Mutations in a minibinder against ribosomal protein bL25

The target was large ribosomal subunit protein bL25.

Target sequence: MKTASLSGSLRENVGKKDASTARKSGSVPGVLYGGQTQTHFTVDEVKLSKLVINPEVFAIELDTDGKKVLCIIQEVQFHPVTDRIVHVDFLEVIPGKPVRVNLPVRAEGTALGVINGGRMEILFRRLPVMGLFENLPDALSADVSHLKIGDSIRIGDINLEGCRILLNDDVLLFACKRTRLALVEETELGEGEEGEEMAEGAEGAEGSEGTEGEAGSSDGGDS

Starting binder sequence: GHHYSPEAEREAERRIDRLERKLERGEIRSLEEYDREYREIYEYMMEQDLDGMGRLNRLMYRLQ

Backbone model:
């Protein structure tokens, strides 16, 4: 797990007026908890926002007036109108105490269905994981190389040691589906496939020349 | 300072909107493609000093 640095200042006065003044100066008030004491601080909004949208998963070494604490972002509050960050919660990382982190999912390989012109429907890019910080991986991996069109991967298919995914095992994670163009072609072929003229030569009557192609008609697609 | 260049802000928003639409339409073929596009938007925002404020930050945070 990577570590980023962030400098901040302890808040001398804690209150709504003081918080509003800090925000007008381009700072974001926050709270650090999970350790022995709760610490109130301010940090520069621009530096904080760069960490908030950083695609990497990382811990933060928060330095408030010379005291350094390892923590993680637990919650970010945005103003509903201005969209500025108005508050941030940091959780101190303590040895032996589990934390909840949203970890990115990485797909290993390229699905057979995608190679064949299908598409991957991605239902989650990150999953909530609970575990000790030292046991958390940088990402969750799933092998998608075997997926054909119509196949899917569920949460229960992910192997994870020392940590637990906080979603039910039955929840879909990825599904390989037909593209819009493939759906159109399949629909036309599917309707024609049962009575398809391509091999028809007249069905019934003439069977195809040469070898017959296929017993494939044993599909139950009758309907 | 959050939007020294309104043109850059609009471009970032267009890229975010495009990525969001690709996801909705199922046009993202792999997670690597999504991660690459997200990172490209992030790096563009860092290069353009789009202070990470306001609507762009909230949209990016939601896309994670």
């Amino acid at each position: 797990m990577k570590t980023a640095s962030l400098s901040g200042s302890l808040r001398e006065n804690v209150g709504k007026k003081d918080a509003s003044t800090a925000r007008k100066s381009g700072s974001v008030p926050g709270v650090l908890y999970g350790g022995q004491t709760q610490t109130h601080f301010t940090v520069d909004e621009v530096k904080l926002s760069k960490l908030v949208i950083n695609p990497e998963v990382f811990a933060i070494e928060l330095d408030t007036d010379g005291k350094k604490v390892l923590c993680i972002i637990q919650e970010v509050q945005f103003h509903p109108v201005t969209d500025r960050i108005v508050h941030v919660d940091f959780l101190e990382v303590i040895p032996g105490k589990p934390v909840r982190v949203n970890l990115p999912v990485r797909a290993e390989g390229t699905a057979l269905g995608v190679i064949n012109g299908g598409r991957m429907e991605i239902l989650f890019r990150r999953l909530p994981v609970m575990g000790l910080f030292e046991n958390l991986p940088d990402a969750l991996s799933a092998d998608v190389s075997h997926l054909k069109i119509g196949d899917s991967i569920r949460i229960g298919d992910i192997n994870l040691e020392g940590c637990r995914i906080l979603l039910n095992d039955d929840v879909l994670l990825f599904a390989c589906k037909r593209t819009r163009l493939a759906l159109v072609e399949e629909t036309e072929l599917g309707e024609g496939e049962e009575g398809e003229e391509m091999a028809e030569g007249a069905e019934g009557a003439e069977g195809s020349e040469g070898t017959e192609g296929e017993a494939g008609s044993s599909d139950g697609g009758d309907s | 300072g959050h939007h020294y260049s309104p043109e850059a802000e609009r471009e970032a928003e267009r890229r975010i909107d495009r990525l969001e639409r690709k996801l909705e339409r199922g046009e993202i073929r792999s997670l690597e493609e999504y991660d690459r596009e997200y990172r490209e938007i992030y790096e563009y925002m860092m290069e353009q000093d789009l202070d990470g404020m306001g609507r762009l930050n909230r949209l990016m945070y939601r896309l994670q």

All structures here were computed rather than measured, so every effect on binding should be read as a prediction.

1. The first candidate, R58Y, was predicted to destabilize the complex severely. In the starting design, R58 on the binder's third helix lay against the target's F78 and D83 and formed a salt bridge with the aspartate. Arginine suits such a spot, since its long stem can rest on an aromatic ring while its tip meets a carboxylate. Tyrosine has no positive charge and is much stiffer, which probably made it a poor fit. The variant could not be placed reliably on the target, and the starting design was kept.

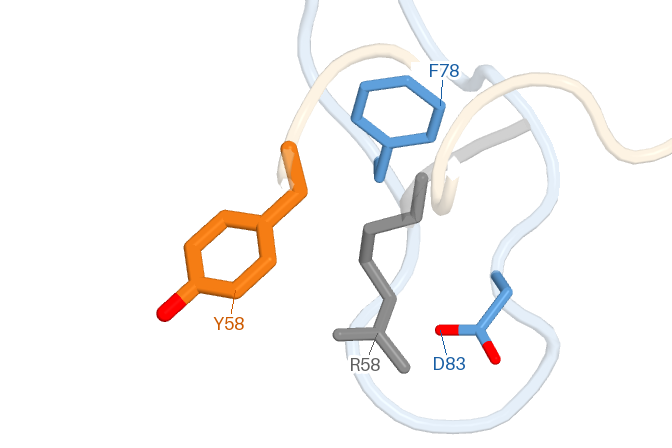
R58Y laid onto the earlier design's pose near target F78 and D83, with the old side chain in gray, the new one in orange and the target's residues in blue. Here and below, any dashes link polar atoms that lie close in one sampled model; a bond that most other predictions lack is treated as absent in the text.

2. Y34G/Y42V replaced two tyrosines on the second helix, and the predicted destabilization was large. Binder Y34 had leaned on target R125 and hydrogen-bonded to it, while binder Y42 had covered target I53, N54 and P55. Glycine removes the side chain altogether, valine is far shorter than tyrosine, and neither is a good helix former. No dependable binding pose emerged, so the share of each mutation could not be judged, and both were dropped.

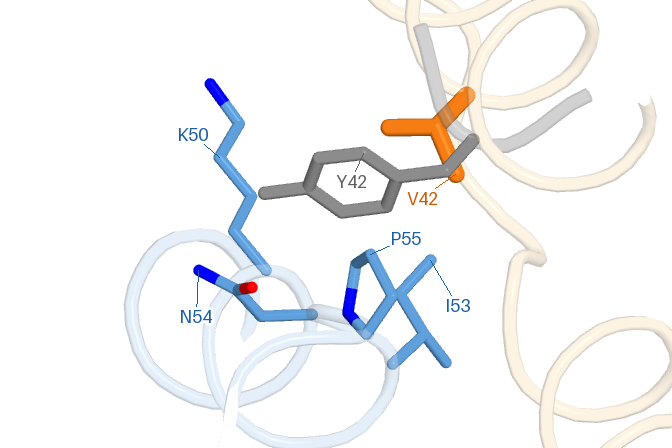
Y42V laid onto the earlier design's pose, with target K50, I53, N54 and P55.

3. L56A, on the third helix, was predicted to stabilize the complex greatly. Neither the leucine nor the alanine had a persistent contact with the target, so the contacts did not explain the gain. Alanine favors helices, and the smaller side chain may have let this helix settle better against the rest of the binder, but that is conjecture. This candidate became the best design so far, and A56 was carried forward.

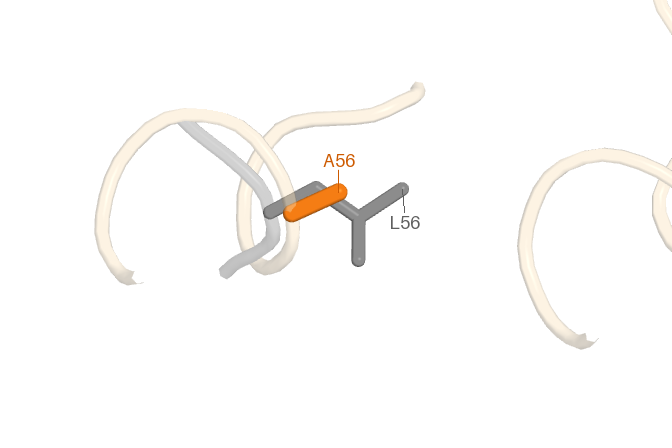
L56A, with no target residue close enough to be drawn.

4. With L23M/R58E, the complex was predicted to be far less stable than with the best design so far. L23, on the binder's first helix, had only grazed target R125, whereas binder R58 had held the salt bridge to target D83. A glutamate there would set one negative charge against another, which makes it the likelier culprit, although the two mutations were not separated. The modeling found no convincing pose, and the pair was discarded.

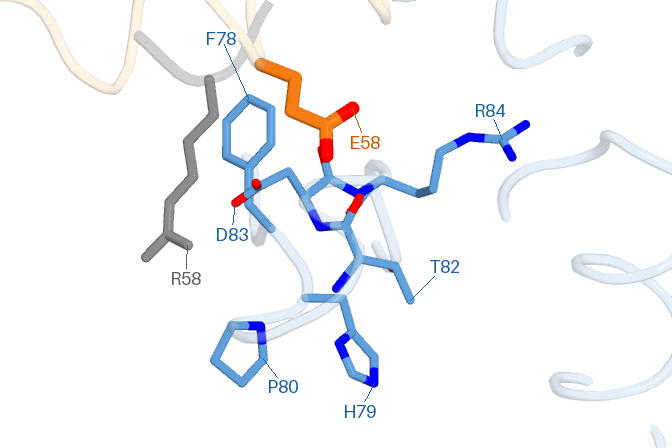
R58E laid onto the earlier design's pose, with target residues including F78, H79, D83 and R84.

5. M46D/N57L was also predicted to destabilize the complex heavily. Binder M46, on the second helix, had rested against target K50, and binder N57, on the third, against target I53. The pair put a charge where a nonpolar side chain had been and took away an amide capable of hydrogen bonding. Aspartate near lysine and leucine near isoleucine both sound reasonable, yet the variant had no trustworthy pose from which to read the cause. Neither mutation was kept.

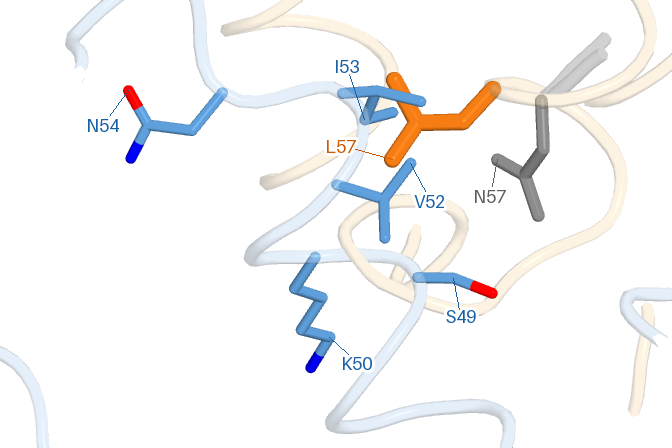
N57L laid onto the earlier design's pose, with target S49, K50, V52, I53 and N54.

6. Y38E, in the middle of the second helix, brought a large predicted destabilization. The tyrosine had lain over target P55 and hydrogen-bonded to the backbone of target I53. Glutamate still touched P55 but lost the hydrogen bond, as might be expected of a shorter side chain that normally has no proton to donate. Nearby contacts shifted too: binder R39 left P55, binder Y42 lost its bond to the backbone of target K50, and binder Q64 switched its backbone partner from target V52 to I53. The tyrosine seemed to help hold this whole region in register, and it stayed.

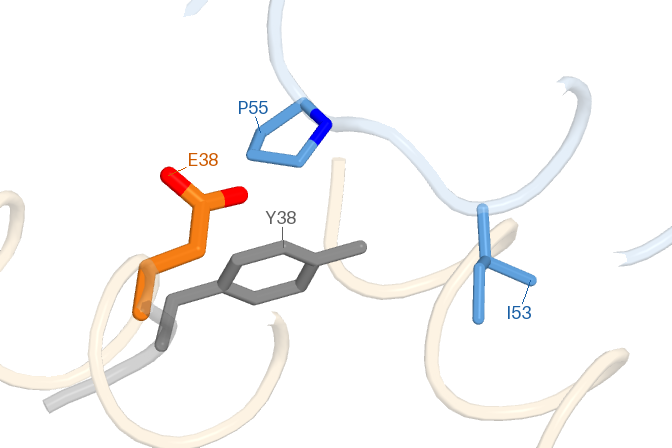
Y38E with target I53 and P55.

7. The next candidate, E27M/M60Y, was predicted to leave the complex much less stable. Binder E27, in the loop after the first helix, had touched target L181, and methionine made no lasting contact in its place. On the third helix, Y60 met target I53 just as M60 had. However, binder M45 lost its own contact with I53, and binder Q64 lost hydrogen bonds to the backbone of target V52 and N54. A rigid ring may have crowded a space that flexible methionine filled comfortably, though E27M could also have contributed. The pair was rejected.

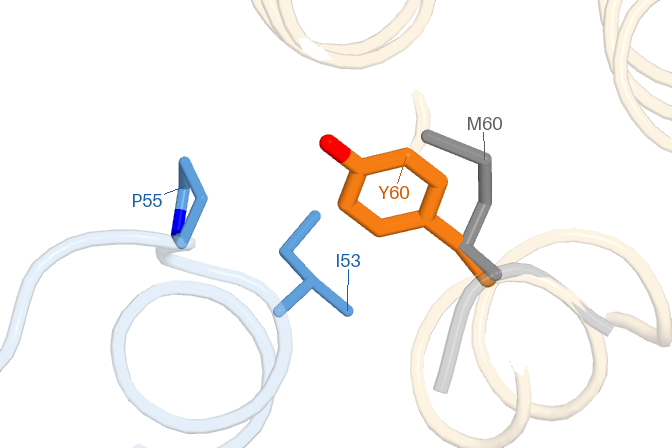
M60Y with target I53 and P55.

8. Y42F/D51F was predicted to stabilize the complex relative to the best design so far. Binder F42 kept the tyrosine's contacts with target I53, N54 and P55, while giving up hydrogen bonds to N54 and the K50 backbone. In the loop between the binder's second and third helices, D51 had only brushed target V46, whereas F51 settled against target S49, K50 and I53. The added nonpolar burial plausibly outweighed the lost hydrogen bonds, which included the one from binder Q64 to the target's N54 backbone. Neither mutation was tested alone, so the credit belonged to the pair. Both joined L56A in the new best design so far.

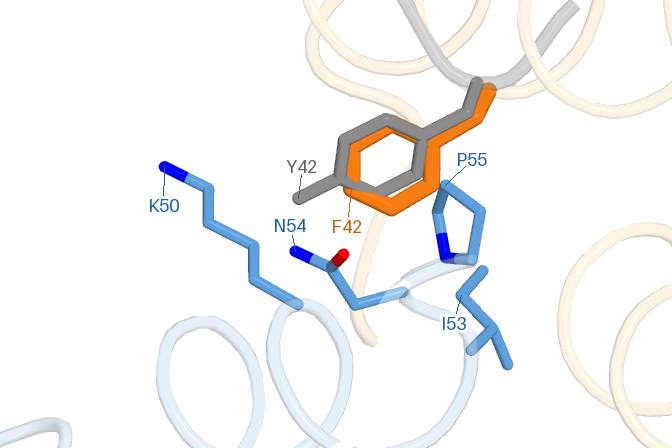
Y42F with target K50, I53, N54 and P55.

9. L31V/R55K left the predicted stability essentially unchanged. Binder L31, at the start of the second helix, had sat on a largely hydrophobic patch formed by target V105, R106, A107, I122 and F174. The shorter valine no longer reached V105 or R106 but held the rest, and binder Y34 picked up a contact with I122, perhaps in compensation. On the third helix, K55 lay against target D83 as R55 had, preserving the positive charge. With nothing gained, the mutations were not retained.

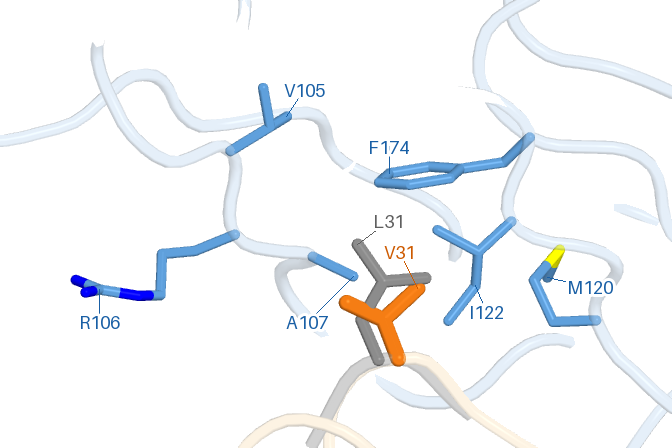
L31V with target V105, R106, A107, M120, I122 and F174.

10. For L31Y, the prediction was again a complex of about the same stability. Tyrosine covered the same target patch as leucine and added a hydrogen bond to the backbone of V105, while binder Y34 gained a contact with target I122. Against that, Y34 lost its hydrogen bond to target R125, and binder M46 and Y61 slipped off target K50 and V76, respectively. The patch apparently had room for a ring, but gains and losses seemed to cancel. Leucine remained.

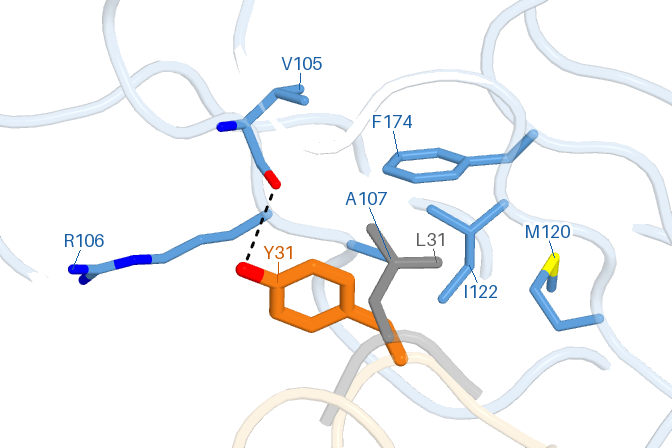
L31Y with target V105, R106, A107, M120, I122 and F174.

11. R58L/L63M was predicted to destabilize the complex drastically. Leucine at binder position 58 might suit target F78, but it cannot form the salt bridge with D83. Binder L63, near the C terminus, had hydrogen-bonded to target R125 through its backbone, which methionine could in principle do as well. Suspicion therefore fell mainly on R58L, although the variant's placement was too uncertain to confirm this. Both mutations were set aside.

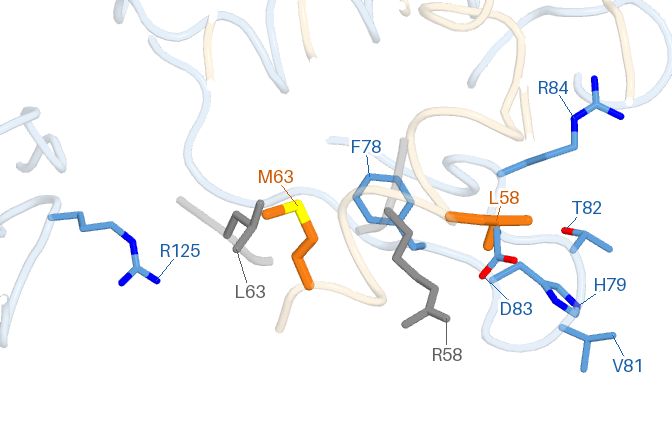
R58L/L63M laid onto the earlier design's pose, with target residues including F78, D83 and R125.

12. D17R, on the first helix, had no appreciable effect on predicted stability. Neither side chain engaged the target consistently, which probably explains why a full charge reversal mattered so little. Binder R55 gained a salt bridge with target D83 elsewhere, without a net benefit. The best design so far kept D17.

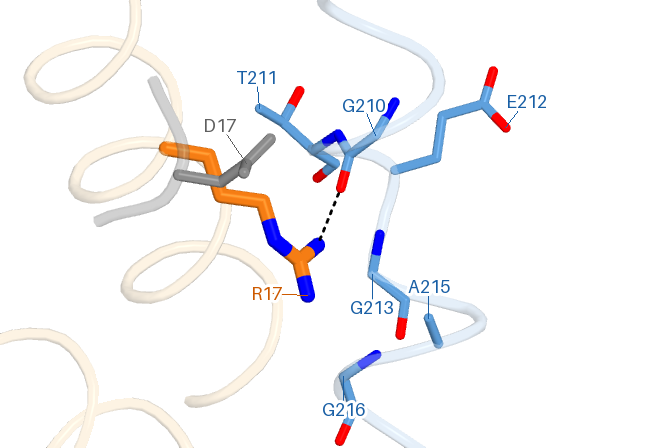
D17R with target G210, T211, E212, G213, A215 and G216.

13. M46D, this time alone, was predicted to neither stabilize nor destabilize the complex appreciably. The methionine's contact with target K50 became a salt bridge, and binder F42 also came to touch K50. Meanwhile, binder F51 left target S49, and binder R29 traded its backbone hydrogen bond with target M120 for a contact with V114. It appeared that the lysine could be met either along its stem or at its charged tip. This pointed to N57L as the trouble in candidate 5, with the caveat that Y42F/D51F had since changed the surroundings. M46 was kept.

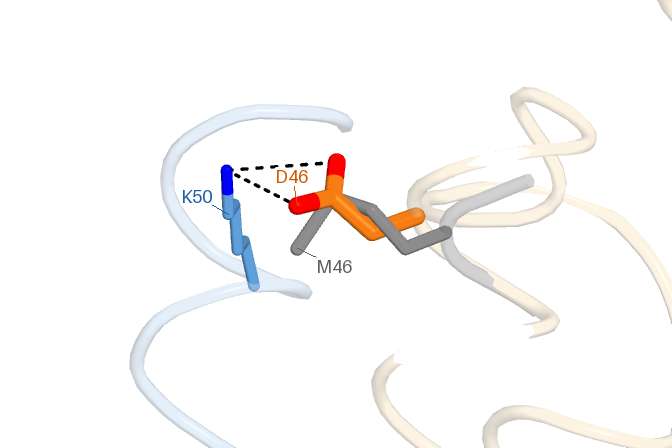
M46D with target K50.

14. I28Q/L31Q was predicted to destabilize the complex. Binder I28, in the loop before the second helix, had only skimmed target R119, M120 and I122, and Q28 rested against I122. Binder Q31 hydrogen-bonded to the backbone of target V105 and kept most of leucine's contacts, but lost F174. New hydrogen bonds from binder R58 and Q64 to the target's backbone, at P80 and N54, did not make up the deficit. Since valine and tyrosine had been tolerated at position 31, the likely cost was placing polar amides on a hydrophobic surface, though it could not be assigned to either glutamine. Neither was adopted.

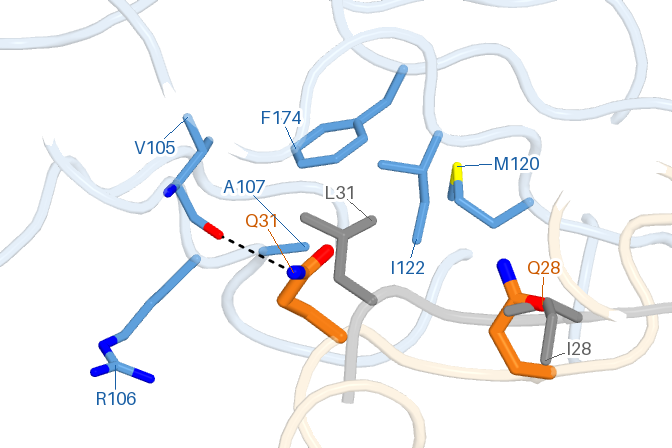
I28Q/L31Q with target V105, R106, A107, M120, I122 and F174.

15. A large predicted destabilization followed G52Q/M60F. Binder G52, in the loop before the third helix, had made a backbone hydrogen bond to target S49. Glutamine lost it and made only glancing contact with target V46 and R84, perhaps because the loop needed glycine's conformational freedom. Binder F60 still met target I53, but hydrogen bonds from binder N57 to target S49 and from binder Q64 to target R126 disappeared, as did the contact between binder M46 and target K50. As in candidate 7, a ring at position 60 fared badly, but again it had a companion mutation. The pair was not carried forward.

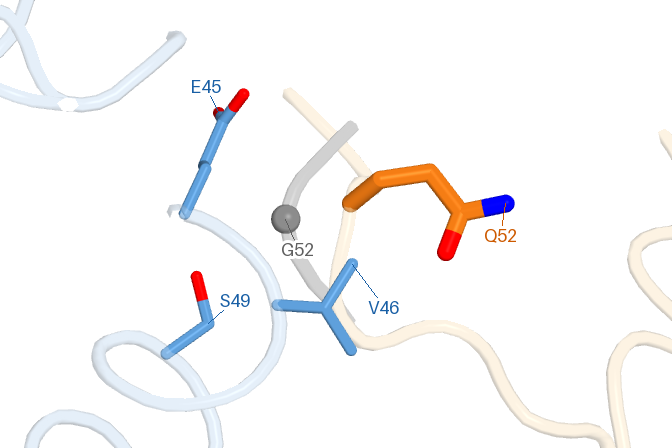
G52Q with target E45, V46 and S49.

16. R58A was predicted to destabilize the complex, though less severely than the earlier candidates that altered this position. Binder A58 stayed against target F78 and D83, but the salt bridge was gone. Binder Q64 also lost its hydrogen bond to target R126, while binder R29 gained a contact with target V114. Every replacement tried for R58 had removed its positive charge, and the larger ones may have added a poor fit or repulsion that alanine avoided. The arginine stayed.

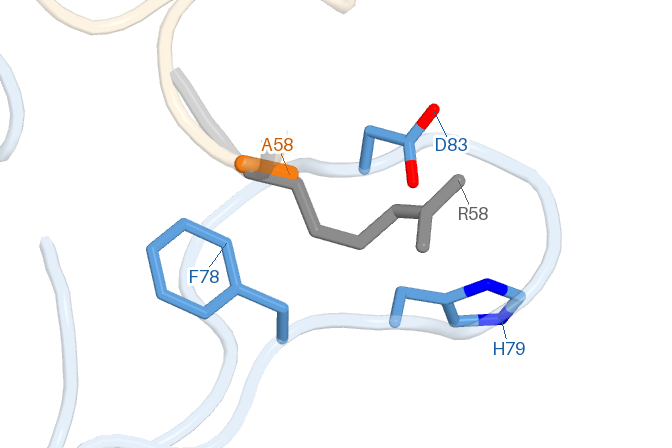
R58A with target F78, H79 and D83.

The best design overall was candidate 8, which carried Y42F/D51F/L56A relative to the start. It was predicted to form a far more stable complex than the starting design, and its interface was modeled with confidence.

Final binder sequence: GHHYSPEAEREAERRIDRLERKLERGEIRSLEEYDREYREIFEYMMEQDLFGMGRANRLMYRLQ

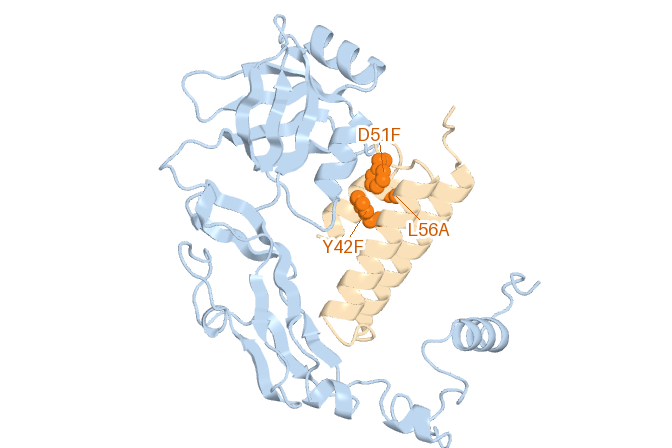
The whole final complex, with the target in pale blue, the binder in pale orange and the side chains that differ from the start as orange spheres.

For this target, the predictions favored an interface built on the binder's second and third helices and the adjoining loops. The target's stretch from S49 to P55 was best met by aromatic side chains: tyrosine at binder position 38, able to hydrogen-bond to the I53 backbone, and phenylalanines at 42 and 51, which were favored as a pair. Binder methionines 45 and 60 completed the cover over I53, and binder G52 and N57 supplied hydrogen bonds to target S49. At the target's F78 and D83, arginine was the preferred residue at binder position 58, with binder Y61 also resting on F78. Binder Y34 and the backbone of L63 engaged target R125.

The target patch around A107, I122 and F174 accepted leucine, valine or tyrosine at binder position 31. Binder position 46 took either methionine or aspartate opposite target K50, and alanine was strongly favored over leucine at 56 despite making no steady contact. The predictions argued most directly against replacing binder R58 or putting glutamate at 38. On the less certain evidence of paired mutations, they also discouraged shrinking the aromatics at 34 and 42, placing rings at 60, replacing G52 or N57, and introducing glutamines at 28 and 31.